The target was Colicin-D from Serratia rubidaea: MSNERNGGDQPGNELGWYAYPGDSQNAERELGKRLDKKFKHAAEFGIADTQKNHAALIKFRDAVTAHLTDRDTIKWGTYLPIKDSTVFFNTKTKNVVVLSGDNHFVSGWRLQEGTQQYKKCIEQGILG

The starting nanobody, numbered sequentially like the target, was: QVQLVESGGGLVQAGGSLRLSCAASGRTIIPAAMAWFRQAPGKEREFVAAVSKSGNTYYADSVKGRFTISRDNAKNTVFLQMNSLKPEDTAVYYCAAQVFVGSPYDESDYHYWGQGTQVTVSS

Here is the predicted structure of the unmutated complex.
Amino acid sequence: MSNERNGGDQPGNELGWYAYPGDSQNAERELGKRLDKKFKHAAEFGIADTQKNHAALIKFRDAVTAHLTDRDTIKWGTYLPIKDSTVFFNTKTKNVVVLSGDNHFVSGWRLQEGTQQYKKCIEQGILG
Amino acid sequence: QVQLVESGGGLVQAGGSLRLSCAASGRTIIPAAMAWFRQAPGKEREFVAAVSKSGNTYYADSVKGRFTISRDNAKNTVFLQMNSLKPEDTAVYYCAAQVFVGSPYDESDYHYWGQGTQVTVSS
């Protein structure tokens, strides 16, 4: 299984991205790290920014939020690398967002129609 | 779409109690957190209390010891028991739900919002 987390990677720390105390600080830091790690997919969610900075990561977070709240996004399938994960597939954009069993953002990208990945996801609810 | 529907607001005398409820309807997963925010006339909306999917609770300092938040994950419902109410608690109370994990305190990390319910505490 490809681990979305990098054990030695601390993205955003040099930028002072997360400076909240307590449990909120930890949650904000983890979300920022995951968005940073997956920013290569941001363009597929409509983010025009090419430079990864705090503002671009906020836009990516907001785009993920918009995906998850969109009326055309359905809860469908599991992402094989992550036990108990949930796939959220948008029937118009063909984008997916994956959440862990504990509701952490894992990743998101556009499924390419005509691929085996797309076919397995749509037909079997199996992504990955 | 997810809709949050608050109930239980009203007029109460200082020192009294109210219990707010909020239920999520529609196609949704169990939220990472559910929360109450409030907005008094002419003021910015402020955090009141939150409860995570696992049961961790968070309170604004102004309500600690007087308000208790709880949730029923099976029904996607959150409750706010408000005791020892003061005129300063007068506000519209909004229910909110956090789909994926973020800050329990930051309203920008909450993805669905109710229409609000009025709580008025008379002296």
């Amino acid at each position: 299984m490809s681990n979305e987390r990098n054990g030695g990677d601390q993205p955003g720390n040099e930028l002072g991205w997360y400076a909240y105390p307590g449990d909120s600080q930890n949650a904000e830091r983890e979300l920022g790290k995951r968005l940073d790690k997956k920013f290569k997919h941001a363009a597929e969610f409509g983010i025009a920014d090419t430079q990864k900075n705090h503002a671009a990561l906020i836009k990516f977070r907001d785009a993920v939020t918009a995906h998850l709240t969109d009326r055309d996004t359905i809860k469908w399938g599991t992402y094989l690398p992550i036990k108990d994960s949930t796939v959220f597939f948008n029937t118009k954009t063909k984008n997916v967002v994956v959440l862990s069993g504990d509701n952490h953002f894992v990743s998101g990208w556009r499924l390419q129609e005509g691929t085996q990945q797309y076919k397995k996801c749509i037909e079997q609810g199996i992504l990955g | 779409q997810v809709q949050l529907v608050e109930s239980g607001g009203g007029l109460v005398q200082a020192g009294g109690s109210l219990r707010l409820s909020c239920a999520a309807s529609g196609r949704t997963i169990i939220p990472a957190a559910m929360a109450w925010f409030r907005q008094a006339p002419g003021k910015e909306r402020e955090f009141v209390a939150a409860v995570s999917k696992s049961g961790n609770t968070y309170y604004a300092d102004s309500v600690k010891g007087r308000f208790t938040i709880s949730r029923d994950n099976a029904k996607n419902t959150v409750f706010l028991q408000m005791n020892s109410l003061k005129p300063e608690d007068t506000a519209v109370y909004y229910c909110a739900a956090q789909v994926f994990v973020g800050s329990p305190y930051d309203e920008s990390d909450y993805h669905y919002w109710g229409q609000g319910t009025q709580v008025t505490v008379s002296s």

All structures, and every verdict on binding, were computed rather than measured.

## Trial 1: Position 100

Modelling the swap of phenylalanine 100 to serine suggested poorer binding. It replaced a large aromatic side chain in CDR3 with a small polar one, but neither version had a reliable placement on the target, so no contact explained the result.

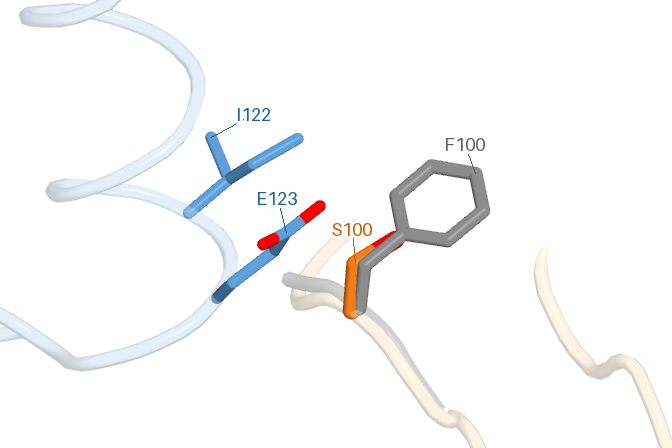
Phenylalanine 100 to serine near target Ile122 and Glu123, with the old binder laid onto the new pose (old side chain gray, new orange, target blue). Only one of the repeated predictions is pictured each time, with dashes for its possible hydrogen bonds; only those that persist from model to model count as bonds in the text.

## Trial 2: Positions 29 and 104

The variant with isoleucine 29 to aspartate and proline 104 to isoleucine was predicted to bind more tightly, and became the parent sequence. A credible pose emerged, with Asp29 in CDR1 against target Phe88 and Ile104 in CDR3 against target Ser24. Removing proline may have freed the loop, though neither swap was tested alone.

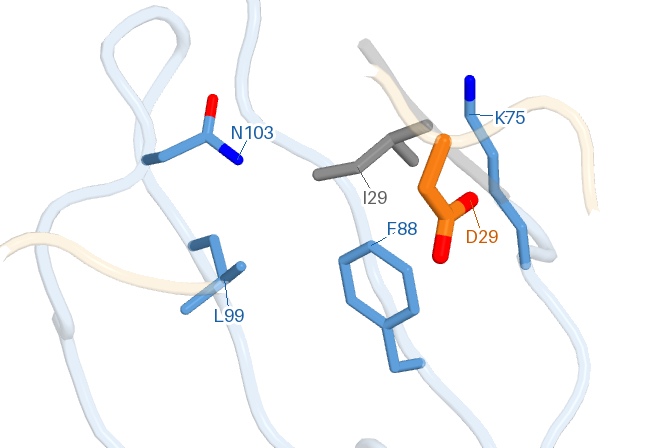
Isoleucine 29 to aspartate, near target Lys75 and Phe88.

## Trial 3: Positions 101 and 104

Computationally, the binder carrying valine 101 to leucine and isoleucine 104 to tyrosine bound far less well than the parent sequence. Val101 had paired its backbone with target Asn103 and nestled against target Ala27 and His104. The variant had no dependable pose, perhaps because one or both larger side chains crowded the fit.

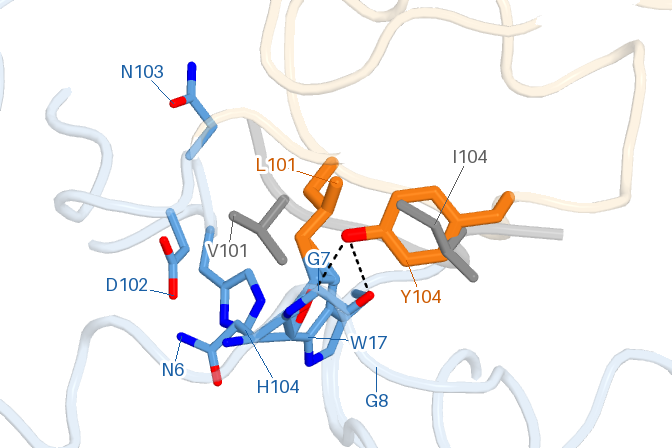
Valine 101 to leucine and isoleucine 104 to tyrosine, with target Trp17, Asn103 and His104.

## Trial 4: Positions 100 and 103

The predicted effect of phenylalanine 100 to isoleucine with serine 103 to proline was strongly negative. Phe100 had occupied a largely hydrophobic target patch including Leu31, Val64, Leu68 and Leu99, while Ser103 touched target Tyr20. Either losing the ring or stiffening the loop could explain why the placement became uncertain.

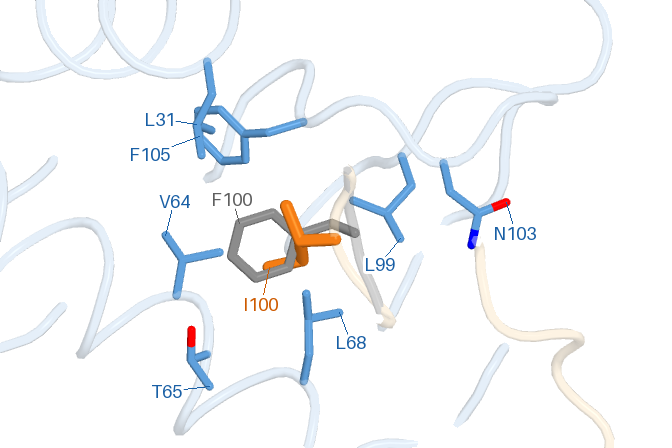
Phenylalanine 100 to isoleucine, laid onto the earlier pose beside target Leu31, Val64 and Leu68.

## Trial 5: Position 99

With valine 99 to glycine, the binder was expected to fall far short of the parent sequence. Val99 had hydrogen-bonded through its backbone to target Asn103. Glycine retains those atoms, so the loss of a settled pose may have reflected a more flexible CDR3.

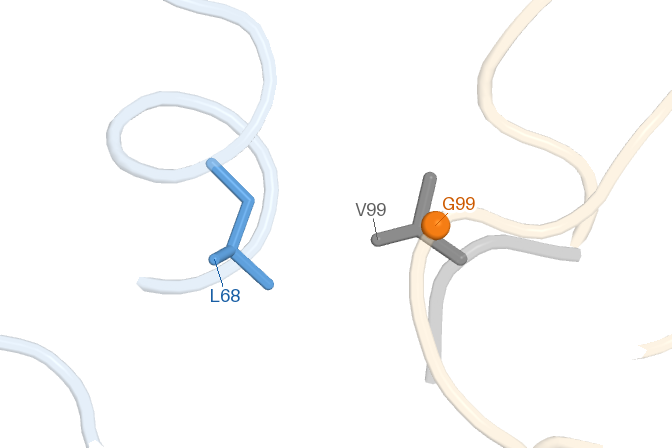
Valine 99 to glycine, beside target Leu68.

## Trial 6: Positions 103 and 106

Serine 103 to arginine with aspartate 106 to serine made for a better predicted binder, and both were carried forward. Arg103 kept the contact with target Tyr20 and reached target Glu28, though it lay near the target's like-charged Arg61. Ser106 gave up a hydrogen bond to target Tyr18, while binder Tyr58 gained one to target Asp23. Binder Asp109 no longer sat close to Glu28, so the pair may have improved the charge balance.

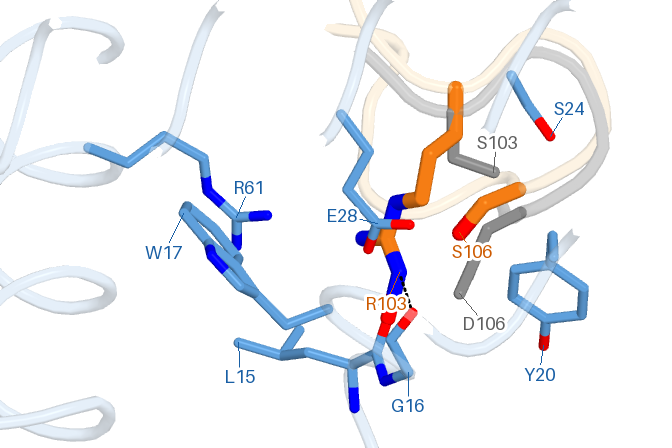
Serine 103 to arginine and aspartate 106 to serine, with target Tyr20, Glu28 and Arg61.

## Trial 7: Position 100

Modelling phenylalanine 100 to tryptophan suggested essentially unchanged binding, and phenylalanine stayed. The larger ring held the same patch, additionally reaching target Leu35, Arg61 and Phe105 and hydrogen-bonding to target Thr65. Binder Tyr58, however, lost its hold on target Asp23, possibly offsetting those gains.

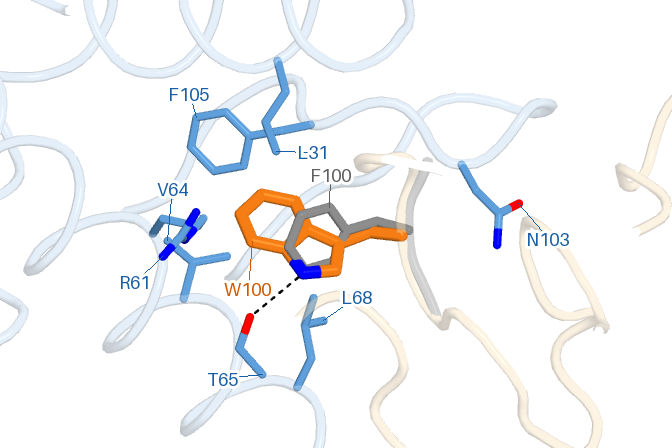
Phenylalanine 100 to tryptophan, among target Leu31, Thr65 and Phe105.

## Trial 8: Positions 32 and 101

The variant with alanine 32 to asparagine and valine 101 to aspartate was predicted to bind far less tightly than the parent sequence. Both original residues had rested against target Asn103. No convincing pose remained, plausibly because burying polar or charged groups there was costly.

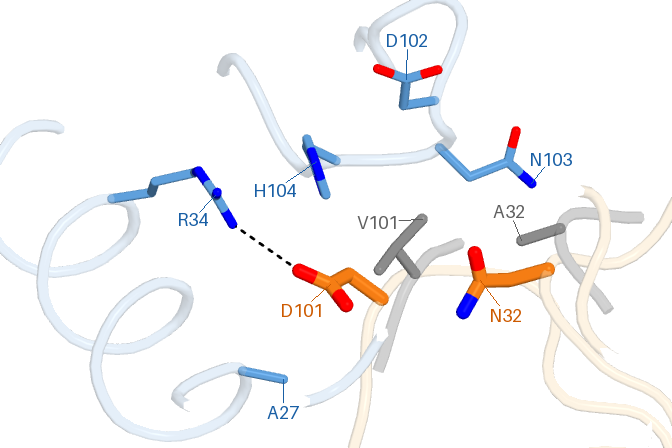
Alanine 32 to asparagine and valine 101 to aspartate, with target Ala27, Asn103 and His104.

## Trial 9: Positions 29 and 101

Computationally, the binder carrying aspartate 29 to glutamate and valine 101 to isoleucine compared very unfavorably with the parent sequence. Asp29 had leaned on target Phe88, and Val101 on target Ala27, Asn103 and His104. Each swap added only a methylene, yet the pose became unreliable, hinting at little spare room at one or both sites.

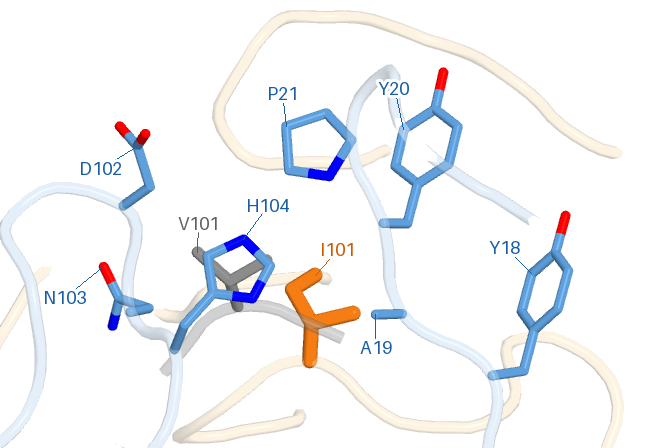
Valine 101 to isoleucine, near target Tyr20, Asn103 and His104.

## Trial 10: Positions 100 and 103

The computed effect of phenylalanine 100 to glycine with arginine 103 to serine was sharply negative. The pair removed both the ring that filled the target's hydrophobic patch and the long side chain that reached target Glu28. Either loss may have contributed to leaving the binder without a clear placement.

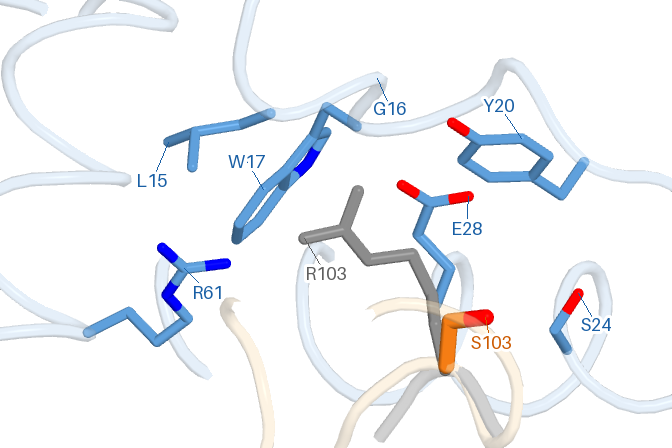
Arginine 103 to serine, laid onto the earlier pose near target Tyr20, Glu28 and Arg61.

## Trial 11: Position 105

With tyrosine 105 to phenylalanine, the binder was expected to underperform the parent sequence. Neither ring at this CDR3 position touched the target consistently, so the contacts did not explain why the hydroxyl mattered.

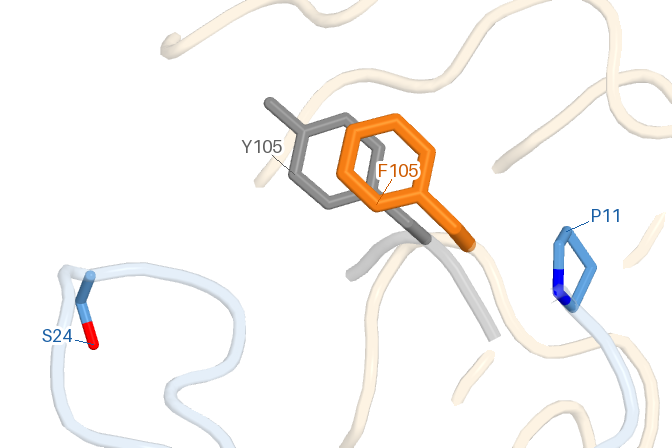
Tyrosine 105 to phenylalanine, with target Pro11 and Ser24.

## Trial 12: Position 102

Against this target, glycine 102 to leucine made for a far better predicted binder, which became the parent sequence. Glycine had made no lasting contact, whereas leucine lay against target Arg61, presumably along its aliphatic stem. The pose shifted, bringing binder His111 onto target Thr69 while separating binder Arg27 from target Phe88 and binder Tyr58 from target Asp23. The gain may have come from both the new packing and the repositioning.

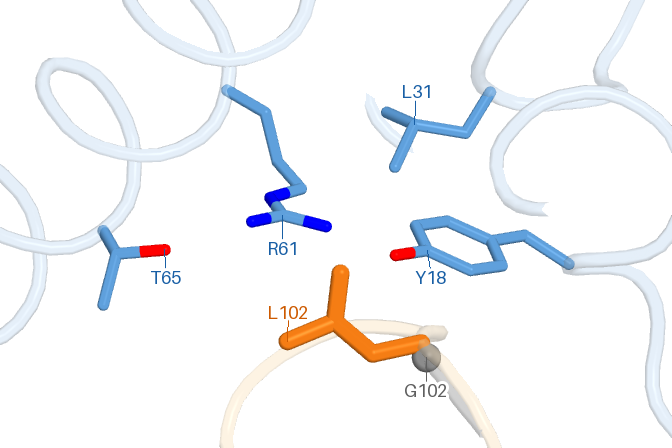
Glycine 102 to leucine near target Leu31, Arg61 and Thr65, with the old binder laid onto the new pose.

## Trial 13: Positions 27 and 33

Modelling arginine 27 to asparagine with alanine 33 to phenylalanine suggested poorer binding. In CDR1, Arg27 had hydrogen-bonded to the backbone of target Leu68, and Ala33 had touched target Tyr20. Both contacts vanished, perhaps because asparagine was too short and phenylalanine too bulky. In the shifted pose, binder Tyr105 replaced Ile104 against target Tyr20.

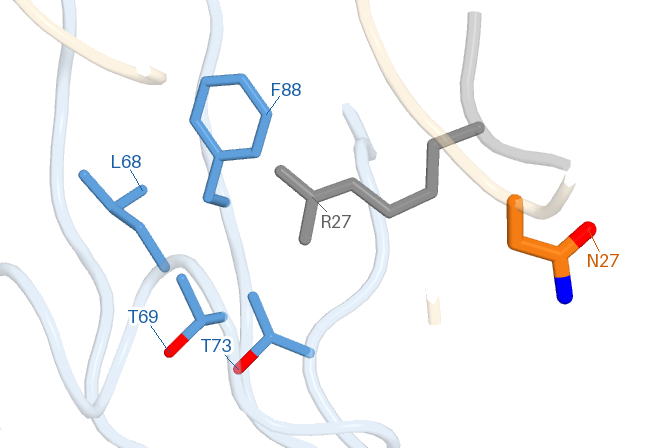
Arginine 27 to asparagine, near target Leu68, Thr69 and Phe88.

## Trial 14: Positions 102 and 104

The variant with leucine 102 to isoleucine and isoleucine 104 to methionine was predicted to bind much more weakly than the parent sequence. Ile102 still met target Arg61 and added Leu31, but Met104 left target Tyr20 and only grazed Ser24 and Glu28. The binder moved, losing its Asp29 packing and the hydrogen bonds from Arg27 and Val99, which probably outweighed the new contacts.

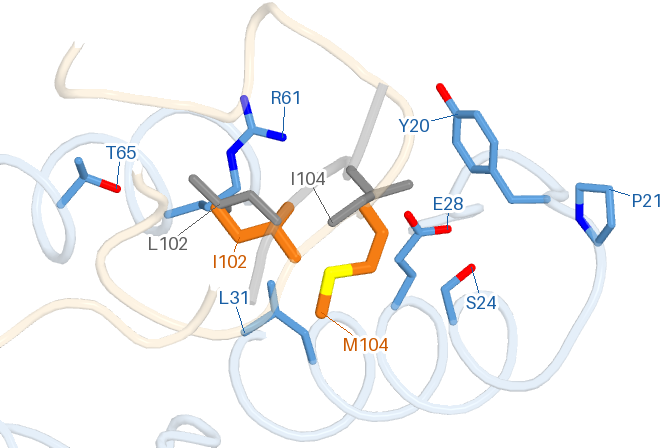
Leucine 102 to isoleucine and isoleucine 104 to methionine, with target Tyr20, Leu31 and Arg61.

## Trial 15: Positions 101 and 105

Computationally, the binder carrying valine 101 to isoleucine and tyrosine 105 to histidine bound far less well than the parent sequence. Ile101 preserved the backbone pairing with target Asn103, but positions 101 and 104 both lost contact with target Tyr20. Binder His105 met that ring instead, apparently a poor substitute.

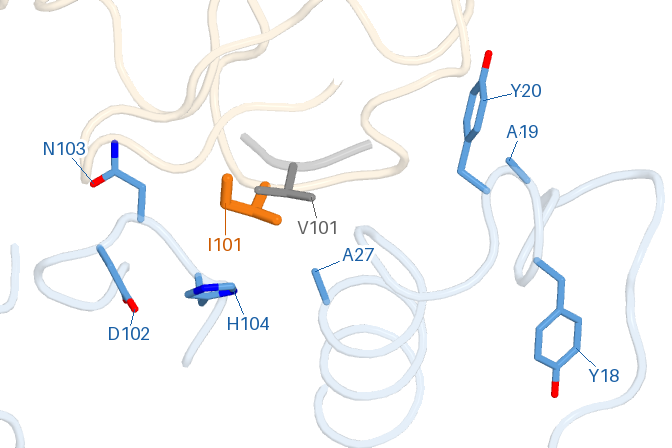
Valine 101 to isoleucine, with target Tyr20, Ala27 and Asn103.

## Trial 16: Positions 56 and 101

The predicted effect of asparagine 56 to serine with valine 101 to threonine was strongly negative. In CDR2, Ser56 lost only a glancing contact with target Gly22. Thr101 added hydrogen bonds to the target backbone at Asp102 and Asn103 but left target Tyr20. Since threonine resembles valine in shape, polarity may have been the difficulty, although the swaps were not separated.

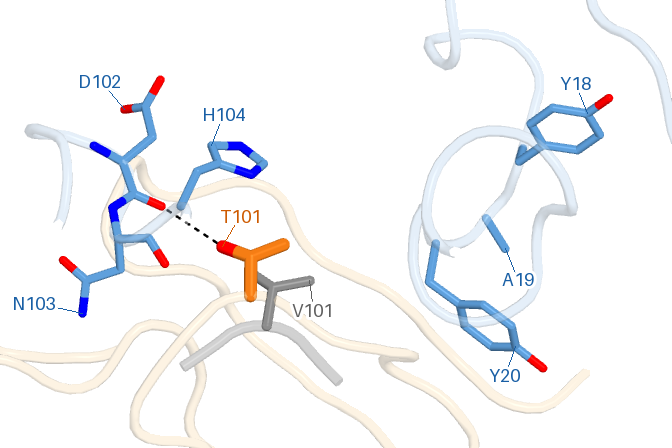
Valine 101 to threonine, near target Tyr20, Asp102 and Asn103.

## Trial 17: Positions 29 and 103

With aspartate 29 to serine and arginine 103 to phenylalanine, the binder was expected to trail the parent sequence badly. Ser29 still touched target Phe88, and Phe103 left target Tyr18 to spread over Tyr20, Pro21, Ser24 and Glu28. The accompanying shift broke contacts made by binder Arg27, Ile104 and His111, which may have cost more than the ring gained.

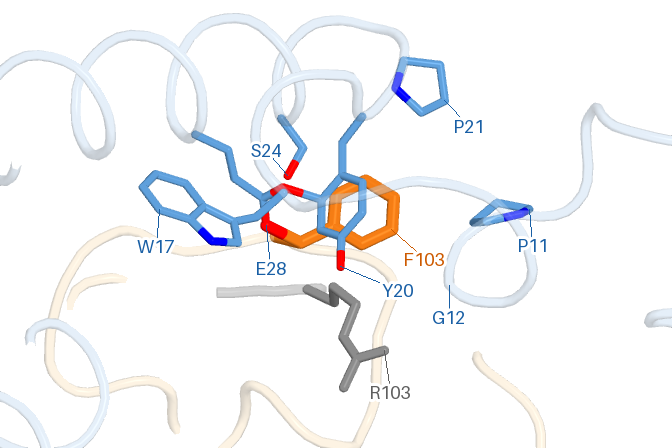
Arginine 103 to phenylalanine, with target Tyr20, Pro21, Ser24 and Glu28.

## Trial 18: Position 111

Histidine 111 to methionine made for about the same predicted binding, and histidine was retained. Methionine kept the contact with target Thr69 and added Thr65, while binder Ile104 slipped off target Tyr20, seemingly an even trade.

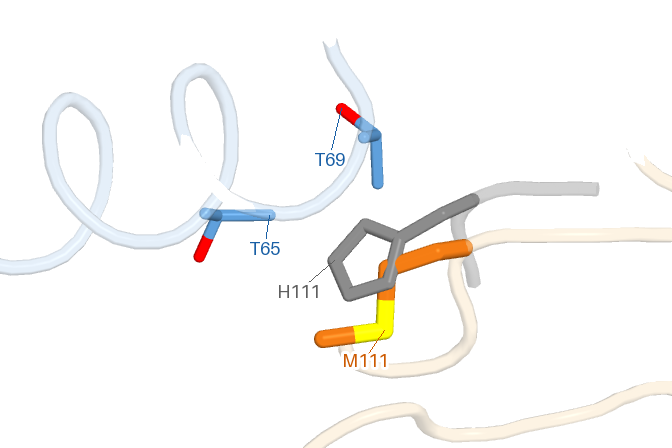
Histidine 111 to methionine, beside target Thr65 and Thr69.

## What the predictions favor

The best design came from trial 12 and was predicted to bind far better than the start. It carried isoleucine 29 to aspartate, glycine 102 to leucine, serine 103 to arginine, proline 104 to isoleucine and aspartate 106 to serine.

Its sequence was: QVQLVESGGGLVQAGGSLRLSCAASGRTDIPAAMAWFRQAPGKEREFVAAVSKSGNTYYADSVKGRFTISRDNAKNTVFLQMNSLKPEDTAVYYCAAQVFVLRIYSESDYHYWGQGTQVTVSS

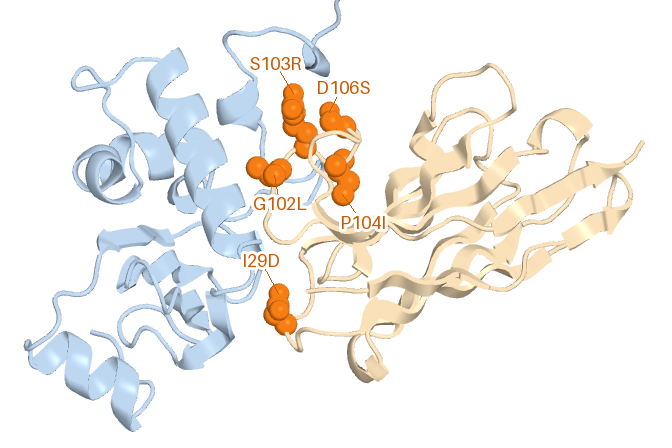
The final complex, with the target pale blue, the binder pale orange and side chains differing from the start as orange spheres.

CDR3 carried most of the modelled interface. The predictions favored an aromatic ring at binder position 100, against target Val64, Thr65, Leu68 and Leu99, and leucine at 102 against target Arg61, the only gain traced to a single swap. They also favored valines at 99 and 101, whose backbones hydrogen-bonded to target Asn103. Target Tyr20 was another hub, surrounded by binder Ala32, Ala33, Ser52, Gln98, Val101 and Ile104. The binder's Asp29, Arg103, Ile104 and Ser106 arrived in pairs, so their individual worth remained uncertain.

The predictions argued against glycine at 99, losing the ring at 100 and removing the hydroxyl of Tyr105. Every larger or more polar replacement for Val101 also fared badly, though always alongside another swap. Extra local contacts were no guarantee of improvement, particularly when the binder's existing packing around target Tyr20 was disturbed.